Antibody Fv design against a bacterial TIGR02647 family protein

Target sequence: MVFTQALVAELEILALFNLGNAQEEGIKVHNDAAPEIVAAARRLHDKGLLSRPDGGYLTSLGLDAAEQAQNLLTILAGPR

Starting Fv, numbered sequentially along each chain: VH: QVQLLESGAELARPGASVKLSCKASGYSFTSRLMQWVRQRPGQGLEWIGAINLIIGRARYSQKFKGKATLTADTSSSTASMQLSSLASEDSAVYYCARSEKHKAYWGQGTSVTVSS VL: DIQMTQSPSSLSASLGGKVTITCKANQDIYKFLAWYQHKPGKGPRLLIYYTDKLDSGISSRFSGSGSGRDYSFSISNLEPEDAATYYCLQYFSEPLTFGGGTKLEIK

Co-folded model of the target and the binder:
Amino acid sequence: MVFTQALVAELEILALFNLGNAQEEGIKVHNDAAPEIVAAARRLHDKGLLSRPDGGYLTSLGLDAAEQAQNLLTILAGPR
Amino acid sequence: QVQLLESGAELARPGASVKLSCKASGYSFTSRLMQWVRQRPGQGLEWIGAINLIIGRARYSQKFKGKATLTADTSSSTASMQLSSLASEDSAVYYCARSEKHKAYWGQGTSVTVSS
Amino acid sequence: DIQMTQSPSSLSASLGGKVTITCKANQDIYKFLAWYQHKPGKGPRLLIYYTDKLDSGISSRFSGSGSGRDYSFSISNLEPEDAATYYCLQYFSEPLTFGGGTKLEIK
Repeated sequence: MVFTQALVAELEILALFNLGNAQEEGIKVHNDAAPEIVAAARRLHDKGLLSRPDGGYLTSLGLDAAEQAQNLLTILAGPR
Repeated sequence: QVQLLESGAELARPGASVKLSCKASGYSFTSRLMQWVRQRPGQGLEWIGAINLIIGRARYSQKFKGKATLTADTSSSTASMQLSSLASEDSAVYYCARSEKHKAYWGQGTSVTVSS
Repeated sequence: DIQMTQSPSSLSASLGGKVTITCKANQDIYKFLAWYQHKPGKGPRLLIYYTDKLDSGISSRFSGSGSGRDYSFSISNLEPEDAATYYCLQYFSEPLTFGGGTKLEIK
């Protein structure tokens, strides 16, 4: 499948950011969250998209990725 | 080996516009941004902005809003920058770079000279 | 905007020696800091990314360190080809910002 569980977990994290107010607060993925989400945050950091392995802020590259993910969600979740 | 093919030197008069192009050779599915930077004579490097090569969305340094317009042709992996209302302070070498995660690889630069 | 203060603005050093250049950010950049070498007539060349990671094909004579707001870059065993201007670049957030540059001369 093109949308593996690992990739979906990364997209879920990117979708958490509020892109409309310049990231006034970051996010935190706690160690007791679902293992897939903990691992996804680390992978996003390894890719240079998050400031910290457990979340933090979007980097400039992360902002681009999150915008693409959230634009897609808007299209797919639009009116029936 | 990432290579960028940049358009040739430009000579323009004040008030004119020029369009610079930057084409990435080879395909990289992890590299979606083209960065633009300039260096005026005797000055350091300045970031102009970036464009997403897939969706065509551009972002600009505040200094270059209204001066630079970034576009992309997704079918050819080519980014372009139009510089409008040229003035002598726009004379510089302009660089493009293709970003890949933590890294960016820059072209050789395109010289723009604005003279009356 | 994140401002990068790079020191010194110029250096002169002998072959075989060592130099160190620093960059200080006005806020945390979480180690998203790169070092570039720039020679006239050529594009900037990536040396180090993410504070201390060498780009492919770059000599281990180049090194970087730092965290938070304070970052350093060093060249050991200087060679004639190291004469260039060196820039730090923060790439944590837009606008991306360069340090003012350090012109290195080899004497």

All structures and changes in binding described here come from computation, not experiment.

1. The first candidate makes the heavy-chain swap S99R, in CDR-H3, and is predicted to bind more tightly than the starting design. With serine here, the Fv cannot be placed on the target with confidence, so there are no old contacts to compare. Arg99 lies against Leu61, in a helix of the target. Arginine has a long hydrocarbon stem beneath its charged tip, which may let it reach a nonpolar surface that serine cannot. This candidate becomes the parent.

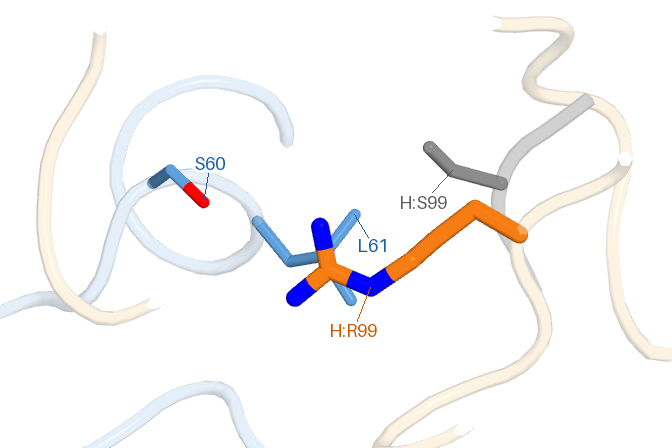
Heavy-chain S99R beside target Ser60 and Leu61, with the old side chain in gray, the new one in orange and target residues in blue. Only one of the repeated predictions is pictured each time, with dashes for its possible hydrogen bonds; the text goes by what most predictions agree on, which may be fewer bonds.

2. With the light-chain swap Y30D, in CDR-L1, predicted affinity falls. The parent's Tyr30 rests against Ser51 and Tyr57, both in loop regions of the target, whereas the aspartate candidate has no reliable placement. A short, charged side chain probably cannot replace the broad face of a ring against this surface. The parent is kept.

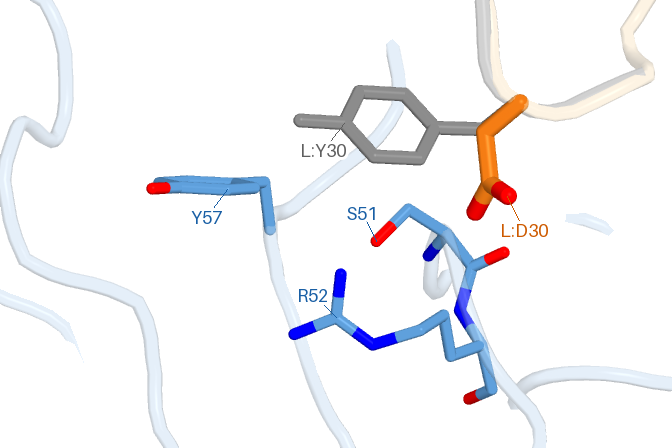
Light-chain Y30D, overlaid on the parent's pose, with target Ser51, Arg52 and Tyr57.

3. The light-chain swap F32W, also in CDR-L1, gives a poorer predicted binder. Phe32 nestles against target loop residues Gly48, Leu50, Ser51 and Thr59, but with tryptophan the binding mode becomes uncertain. Since both side chains are aromatic, shape is the likely issue: the larger indole may not fit where the phenyl ring does. Phe32 stays.

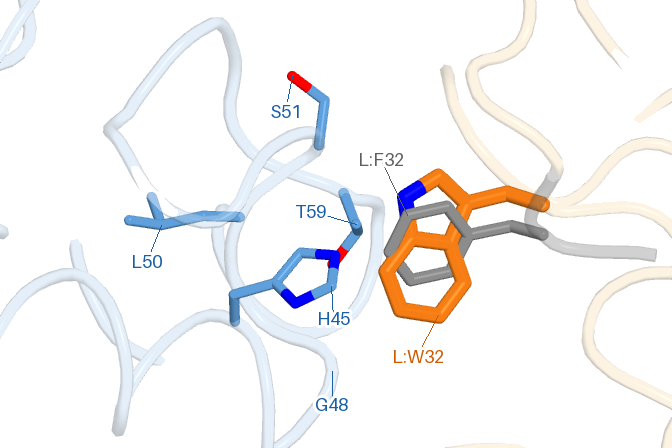
Light-chain F32W with target His45, Gly48, Leu50, Ser51 and Thr59.

4. The light-chain swap Y50G, in CDR-L2, is predicted to be harmless, though it brings no gain. Tyr50 leans on target His45 and forms a hydrogen bond with it, while glycine makes no lasting contact with the target. Losing a whole side chain at so little cost suggests that this interaction contributes little, however convincing it looks in a structure. The parent keeps Tyr50.

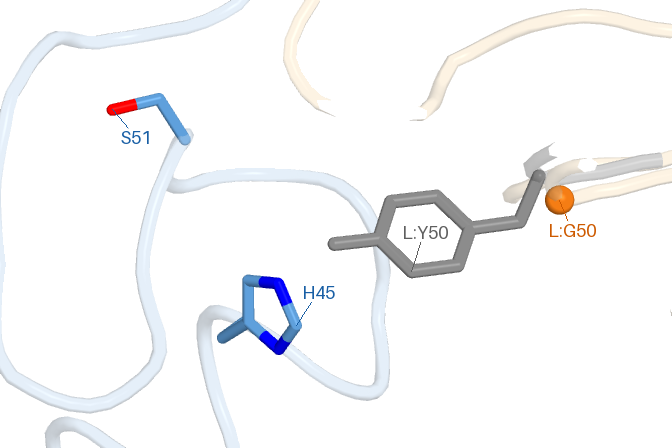
Light-chain Y50G with target His45 and Ser51.

5. After the heavy-chain swap H102Y, in CDR-H3, the modelled interaction gets much weaker. His102 hydrogen-bonds to the backbone of target Asp46 and sits against Gly48, where a helix gives way to a loop. The tyrosine candidate finds no dependable position on the target. Histidine can donate a hydrogen bond directly from its compact ring, whereas tyrosine carries its donor farther out and may be too long to meet the same backbone. His102 is retained.

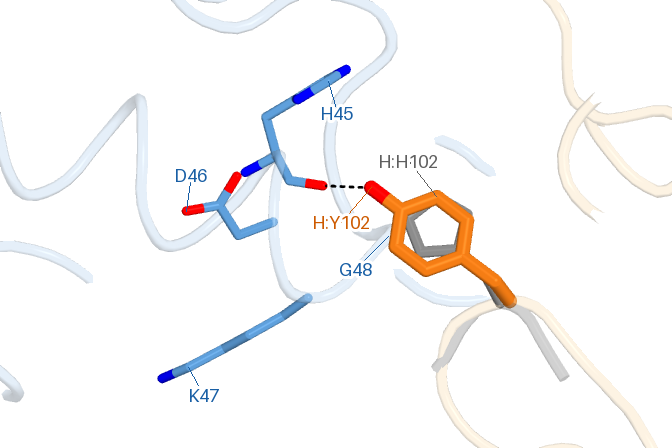
Heavy-chain H102Y with target His45, Asp46, Lys47 and Gly48.

6. The light-chain swap Y30W leaves predicted affinity about where it was. Tryptophan preserves tyrosine's contacts with target Ser51 and Tyr57 and also reaches Arg52. This position seems to have room for a larger ring, unlike light-chain position 32, but the added contact yields no clear benefit. The parent is unchanged.

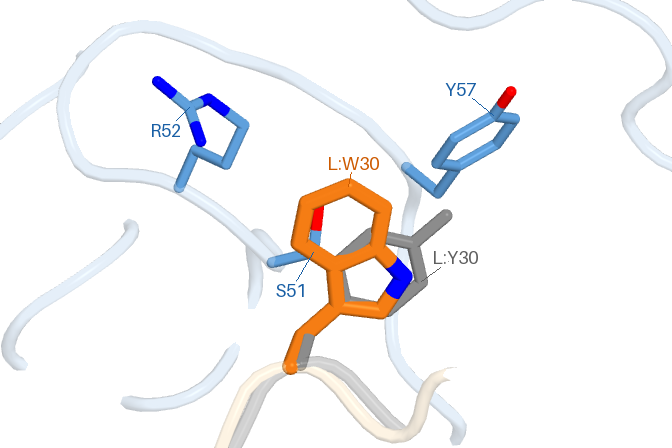
Light-chain Y30W with target Ser51, Arg52 and Tyr57.

7. The candidate with the light-chain swap Y30M is predicted to bind far more weakly. Where Tyr30 lay against target Ser51 and Tyr57, methionine leaves the whole arrangement in doubt. It is sizeable and hydrophobic, but also flexible and without a flat face. Together with the tolerance of tryptophan, this suggests that the site needs an aromatic ring and that hydrophobicity alone is not enough. Tyr30 stays.

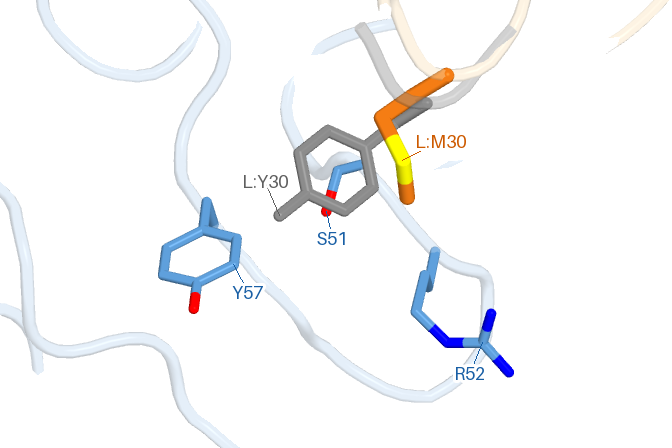
Light-chain Y30M with target Ser51, Arg52 and Tyr57.

8. The light-chain swap L96K, in CDR-L3, is predicted to be harmful. Leu96 only grazes target Ser60, yet the lysine candidate cannot be positioned reliably, and so faint a contact does not explain the loss. This part of CDR-L3 commonly sits near the junction of the heavy and light chains, so a charge here might disturb the Fv's own packing. The parent keeps leucine.

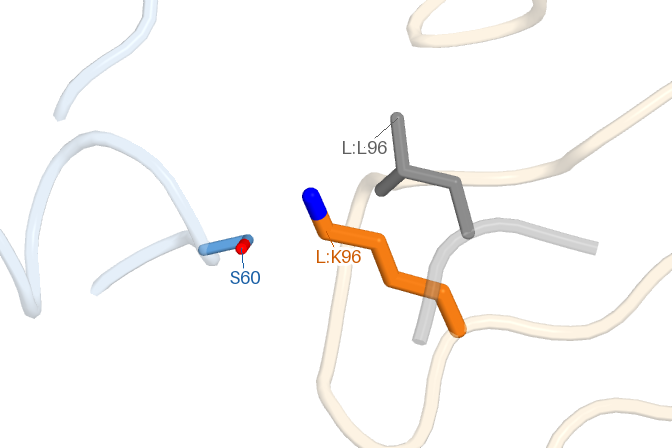
Light-chain L96K with target Ser60.

9. The light-chain swap Y30N produces a much poorer predicted binder. Tyrosine's contacts with target Ser51 and Tyr57 again give way to an uncertain binding mode. Asparagine is neutral, so the earlier result with aspartate is unlikely to reflect charge alone. The simplest reading is that aspartate, methionine and asparagine all lack the ring that tyrosine and tryptophan share. The swap is dropped.

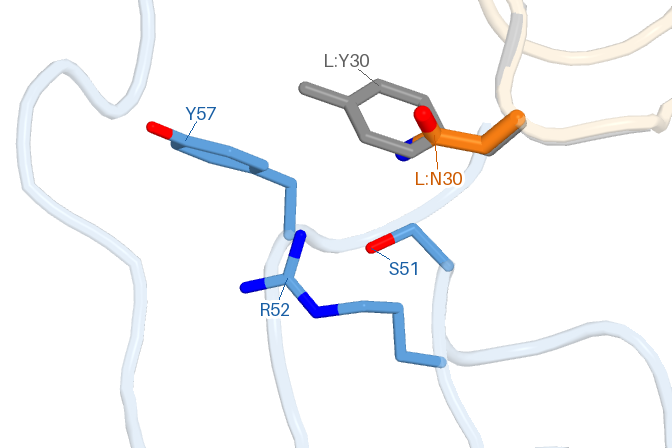
Light-chain Y30N, overlaid on the parent's pose, with target Ser51, Arg52 and Tyr57.

10. Predicted affinity falls with the light-chain swap F32L. The parent's phenyl ring meets target Gly48, Leu50, Ser51 and Thr59, while the leucine candidate has no well-defined placement. Leucine is still nonpolar, but it is smaller and branched, and probably covers this loop surface less well. With tryptophan also disfavored, the site appears selective for size and shape. Phe32 is retained.

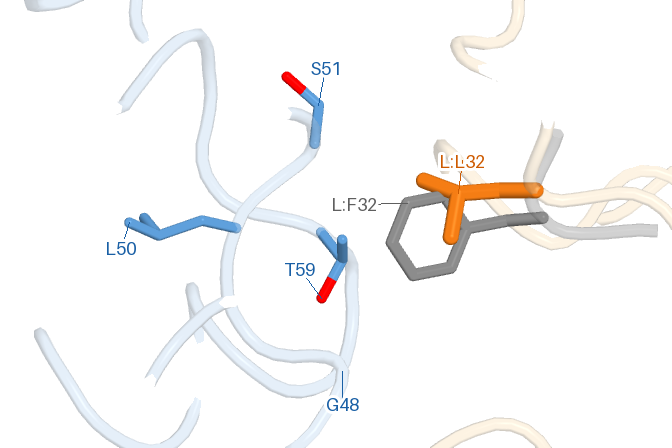
Light-chain F32L with target Gly48, Leu50, Ser51 and Thr59.

11. With the light-chain swap F92L, in CDR-L3, the modelled interaction gets weaker. Phe92 presses against target Ser51 and Thr59, and its backbone hydrogen-bonds to the backbone of Ser60. With leucine, the model no longer settles on a trustworthy complex. Leucine has the same backbone groups, so the loss probably starts with the missing ring, which may hold the loop in position for that bond. The parent stands.

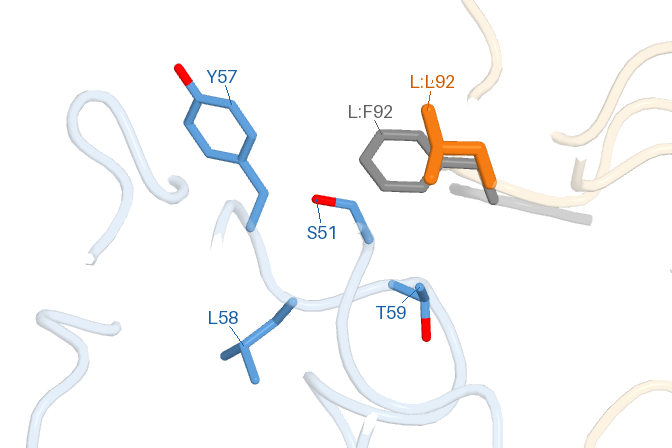
Light-chain F92L with target Ser51, Tyr57, Leu58 and Thr59.

12. The light-chain swap F92S is predicted to be very harmful. Serine offers almost nothing to replace phenylalanine's packing against target Ser51 and Thr59, and this candidate also lacks a reliable placement. The order of phenylalanine, then leucine, then serine suggests that the site rewards broad nonpolar coverage, even though the target residues it touches are polar. Phe92 stays.

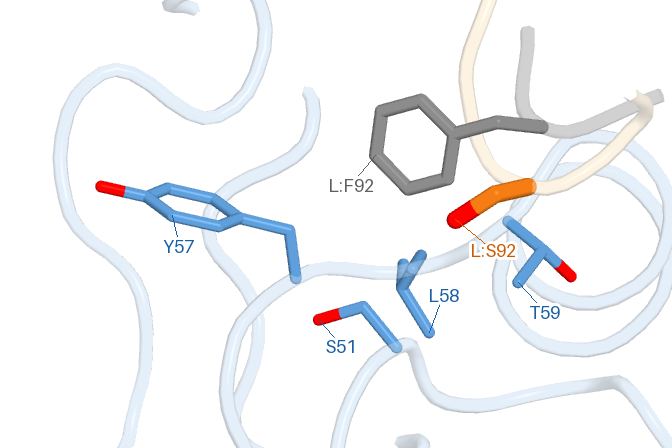
Light-chain F92S with target Ser51, Tyr57, Leu58 and Thr59.

13. The candidate with the light-chain swap E94Y, in CDR-L3, is predicted to bind far more tightly. Glu94 touches only Ser60, whereas Tyr94 lies along the target helix against Ser60 and Asp64 and hydrogen-bonds to Asp64. The swap plausibly removes a negative charge near the aspartate while supplying both a ring and a hydroxyl donor. Contacts also shift in the heavy chain: Arg59 gains packing against target Leu63 and a salt bridge with Glu67, and Arg99 gains a hydrogen bond to Ser60, although His102 loses its bond to the Asp46 backbone. The benefit may therefore come partly from a better seating of the whole Fv on this helix. This candidate becomes the parent.

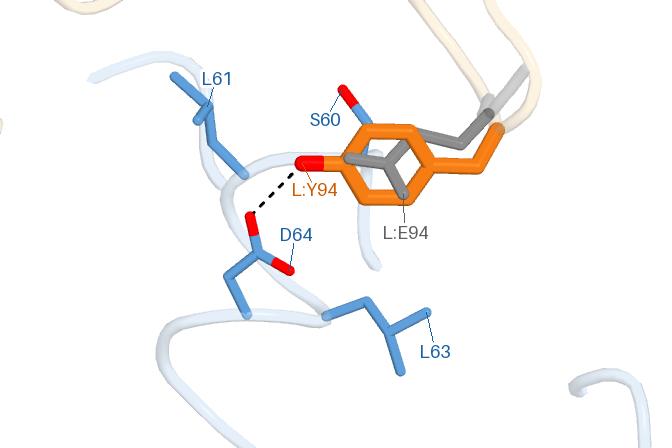
Light-chain E94Y with target Ser60, Leu61, Leu63 and Asp64.

14. The light-chain swap F32T lowers predicted affinity relative to the new parent. Of the target residues that Phe32 covers, Gly48, Leu50, Ser51 and Thr59, threonine only brushes Thr59. Light-chain Phe92 also loses touch with Ser51, and a new contact between heavy-chain Leu33 and target Asp64 does not make up the difference. Threonine seems too small to fill the site, and the two phenylalanines may support each other against the loop. Phe32 is kept.

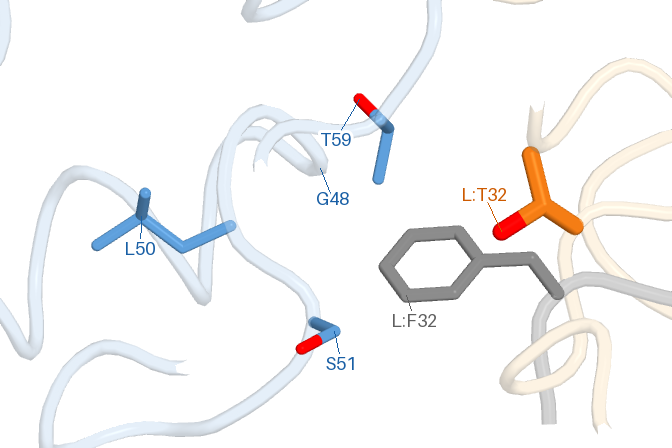
Light-chain F32T with target Gly48, Leu50, Ser51 and Thr59.

15. After the light-chain swap Y94L, predicted affinity falls steeply. Leucine still touches target Ser60 but loses tyrosine's packing and hydrogen bond with Asp64. In the heavy chain, Arg59 loses a salt bridge to Asp64 and Ile55 comes away from Gln68, while Leu33 now touches Asp64 and Asn52 hydrogen-bonds to it. Because leucine is also uncharged, removing glutamate's charge is unlikely to be the whole of tyrosine's advantage. The ring and hydroxyl probably matter, though this swap cannot separate their roles. Tyr94 stays.

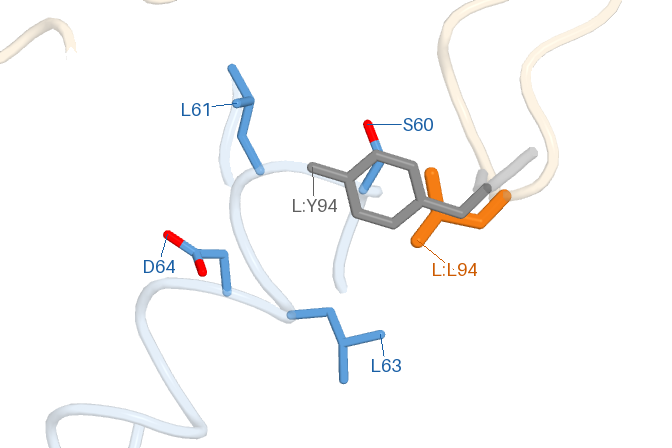
Light-chain Y94L with target Ser60, Leu61, Leu63 and Asp64.

16. The heavy-chain swap K101Y, in CDR-H3, gives a better predicted binder. Lys101 makes only glancing contact with target Lys47 and Leu61, whereas Tyr101 settles against Lys47. The swap likely relieves repulsion between two positive charges and offers a ring to the hydrocarbon part of the target lysine. Next door, heavy-chain His102 regains its hydrogen bond to the Asp46 backbone and adds one to the Gly48 backbone, suggesting that the loop now sits more snugly. This candidate becomes the parent.

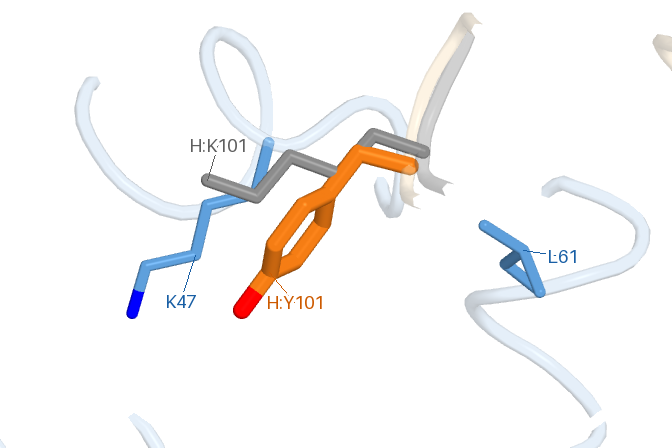
Heavy-chain K101Y with target Lys47 and Leu61.

17. With the heavy-chain swap H102A, the candidate is predicted to bind more weakly. His102 rests on target Gly48 and hydrogen-bonds to the backbones of Asp46 and Gly48, while alanine keeps no persistent contact. Alanine is too short and has no side-chain donor. Taken with the tyrosine result on an earlier parent, this points to a need for a hydrogen-bonding group at histidine's reach. His102 is retained.

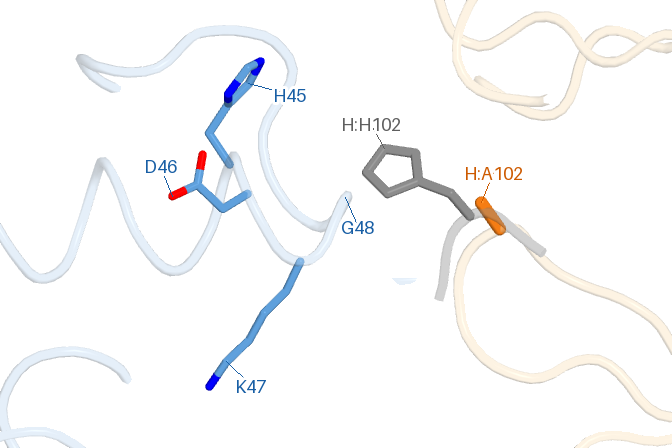
Heavy-chain H102A with target His45, Asp46, Lys47 and Gly48.

The best design overall is candidate 16, which carries heavy-chain S99R and K101Y together with light-chain E94Y. It is predicted to bind far more tightly than the starting Fv, and its modelled interface is well defined.

Final sequence: VH: QVQLLESGAELARPGASVKLSCKASGYSFTSRLMQWVRQRPGQGLEWIGAINLIIGRARYSQKFKGKATLTADTSSSTASMQLSSLASEDSAVYYCARREYHKAYWGQGTSVTVSS VL: DIQMTQSPSSLSASLGGKVTITCKANQDIYKFLAWYQHKPGKGPRLLIYYTDKLDSGISSRFSGSGSGRDYSFSISNLEPEDAATYYCLQYFSYPLTFGGGTKLEIK

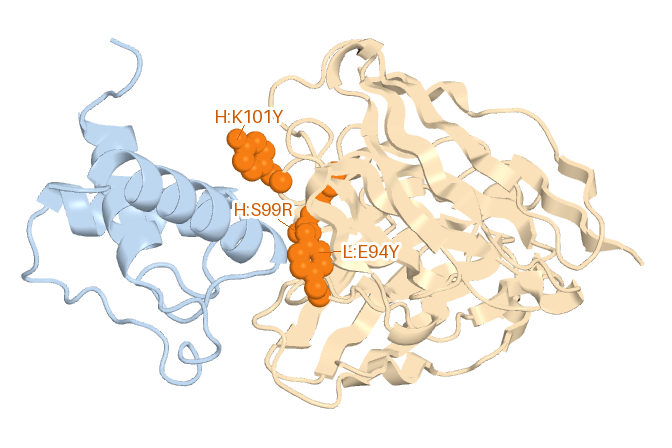
The final complex, with the target in pale blue, the Fv in pale orange and side chains that differ from the start as orange spheres.

Along the target helix from Ser60 to Gln68, the predictions favor hydrogen-bond donors and positive charge. Light-chain Tyr94 meets Ser60 and Asp64, where glutamate and leucine both do much worse, and heavy-chain Arg99 reaches Ser60 and Leu61. Heavy-chain Arg57 pairs with Glu67, Arg59 pairs with Asp64 and Glu67, Ile55 touches Gln68, and the light-chain Tyr91 backbone bonds to Ser60, though these positions were never varied.

Against the target loops around Ser51, Tyr57 and Thr59, the predictions favor light-chain aromatics: tyrosine or tryptophan at position 30, and phenylalanine at 32 and 92. Every non-aromatic replacement tried there weakens predicted binding, as does tryptophan at 32. Near target Asp46 to Gly48, they favor heavy-chain tyrosine over lysine at 101, and histidine at 102 to meet the backbone. Light-chain Tyr50 appears dispensable. The changes to avoid are stripping the rings from the loop-facing positions, putting lysine at light-chain 96, and placing like charges opposite target Lys47 or Asp64.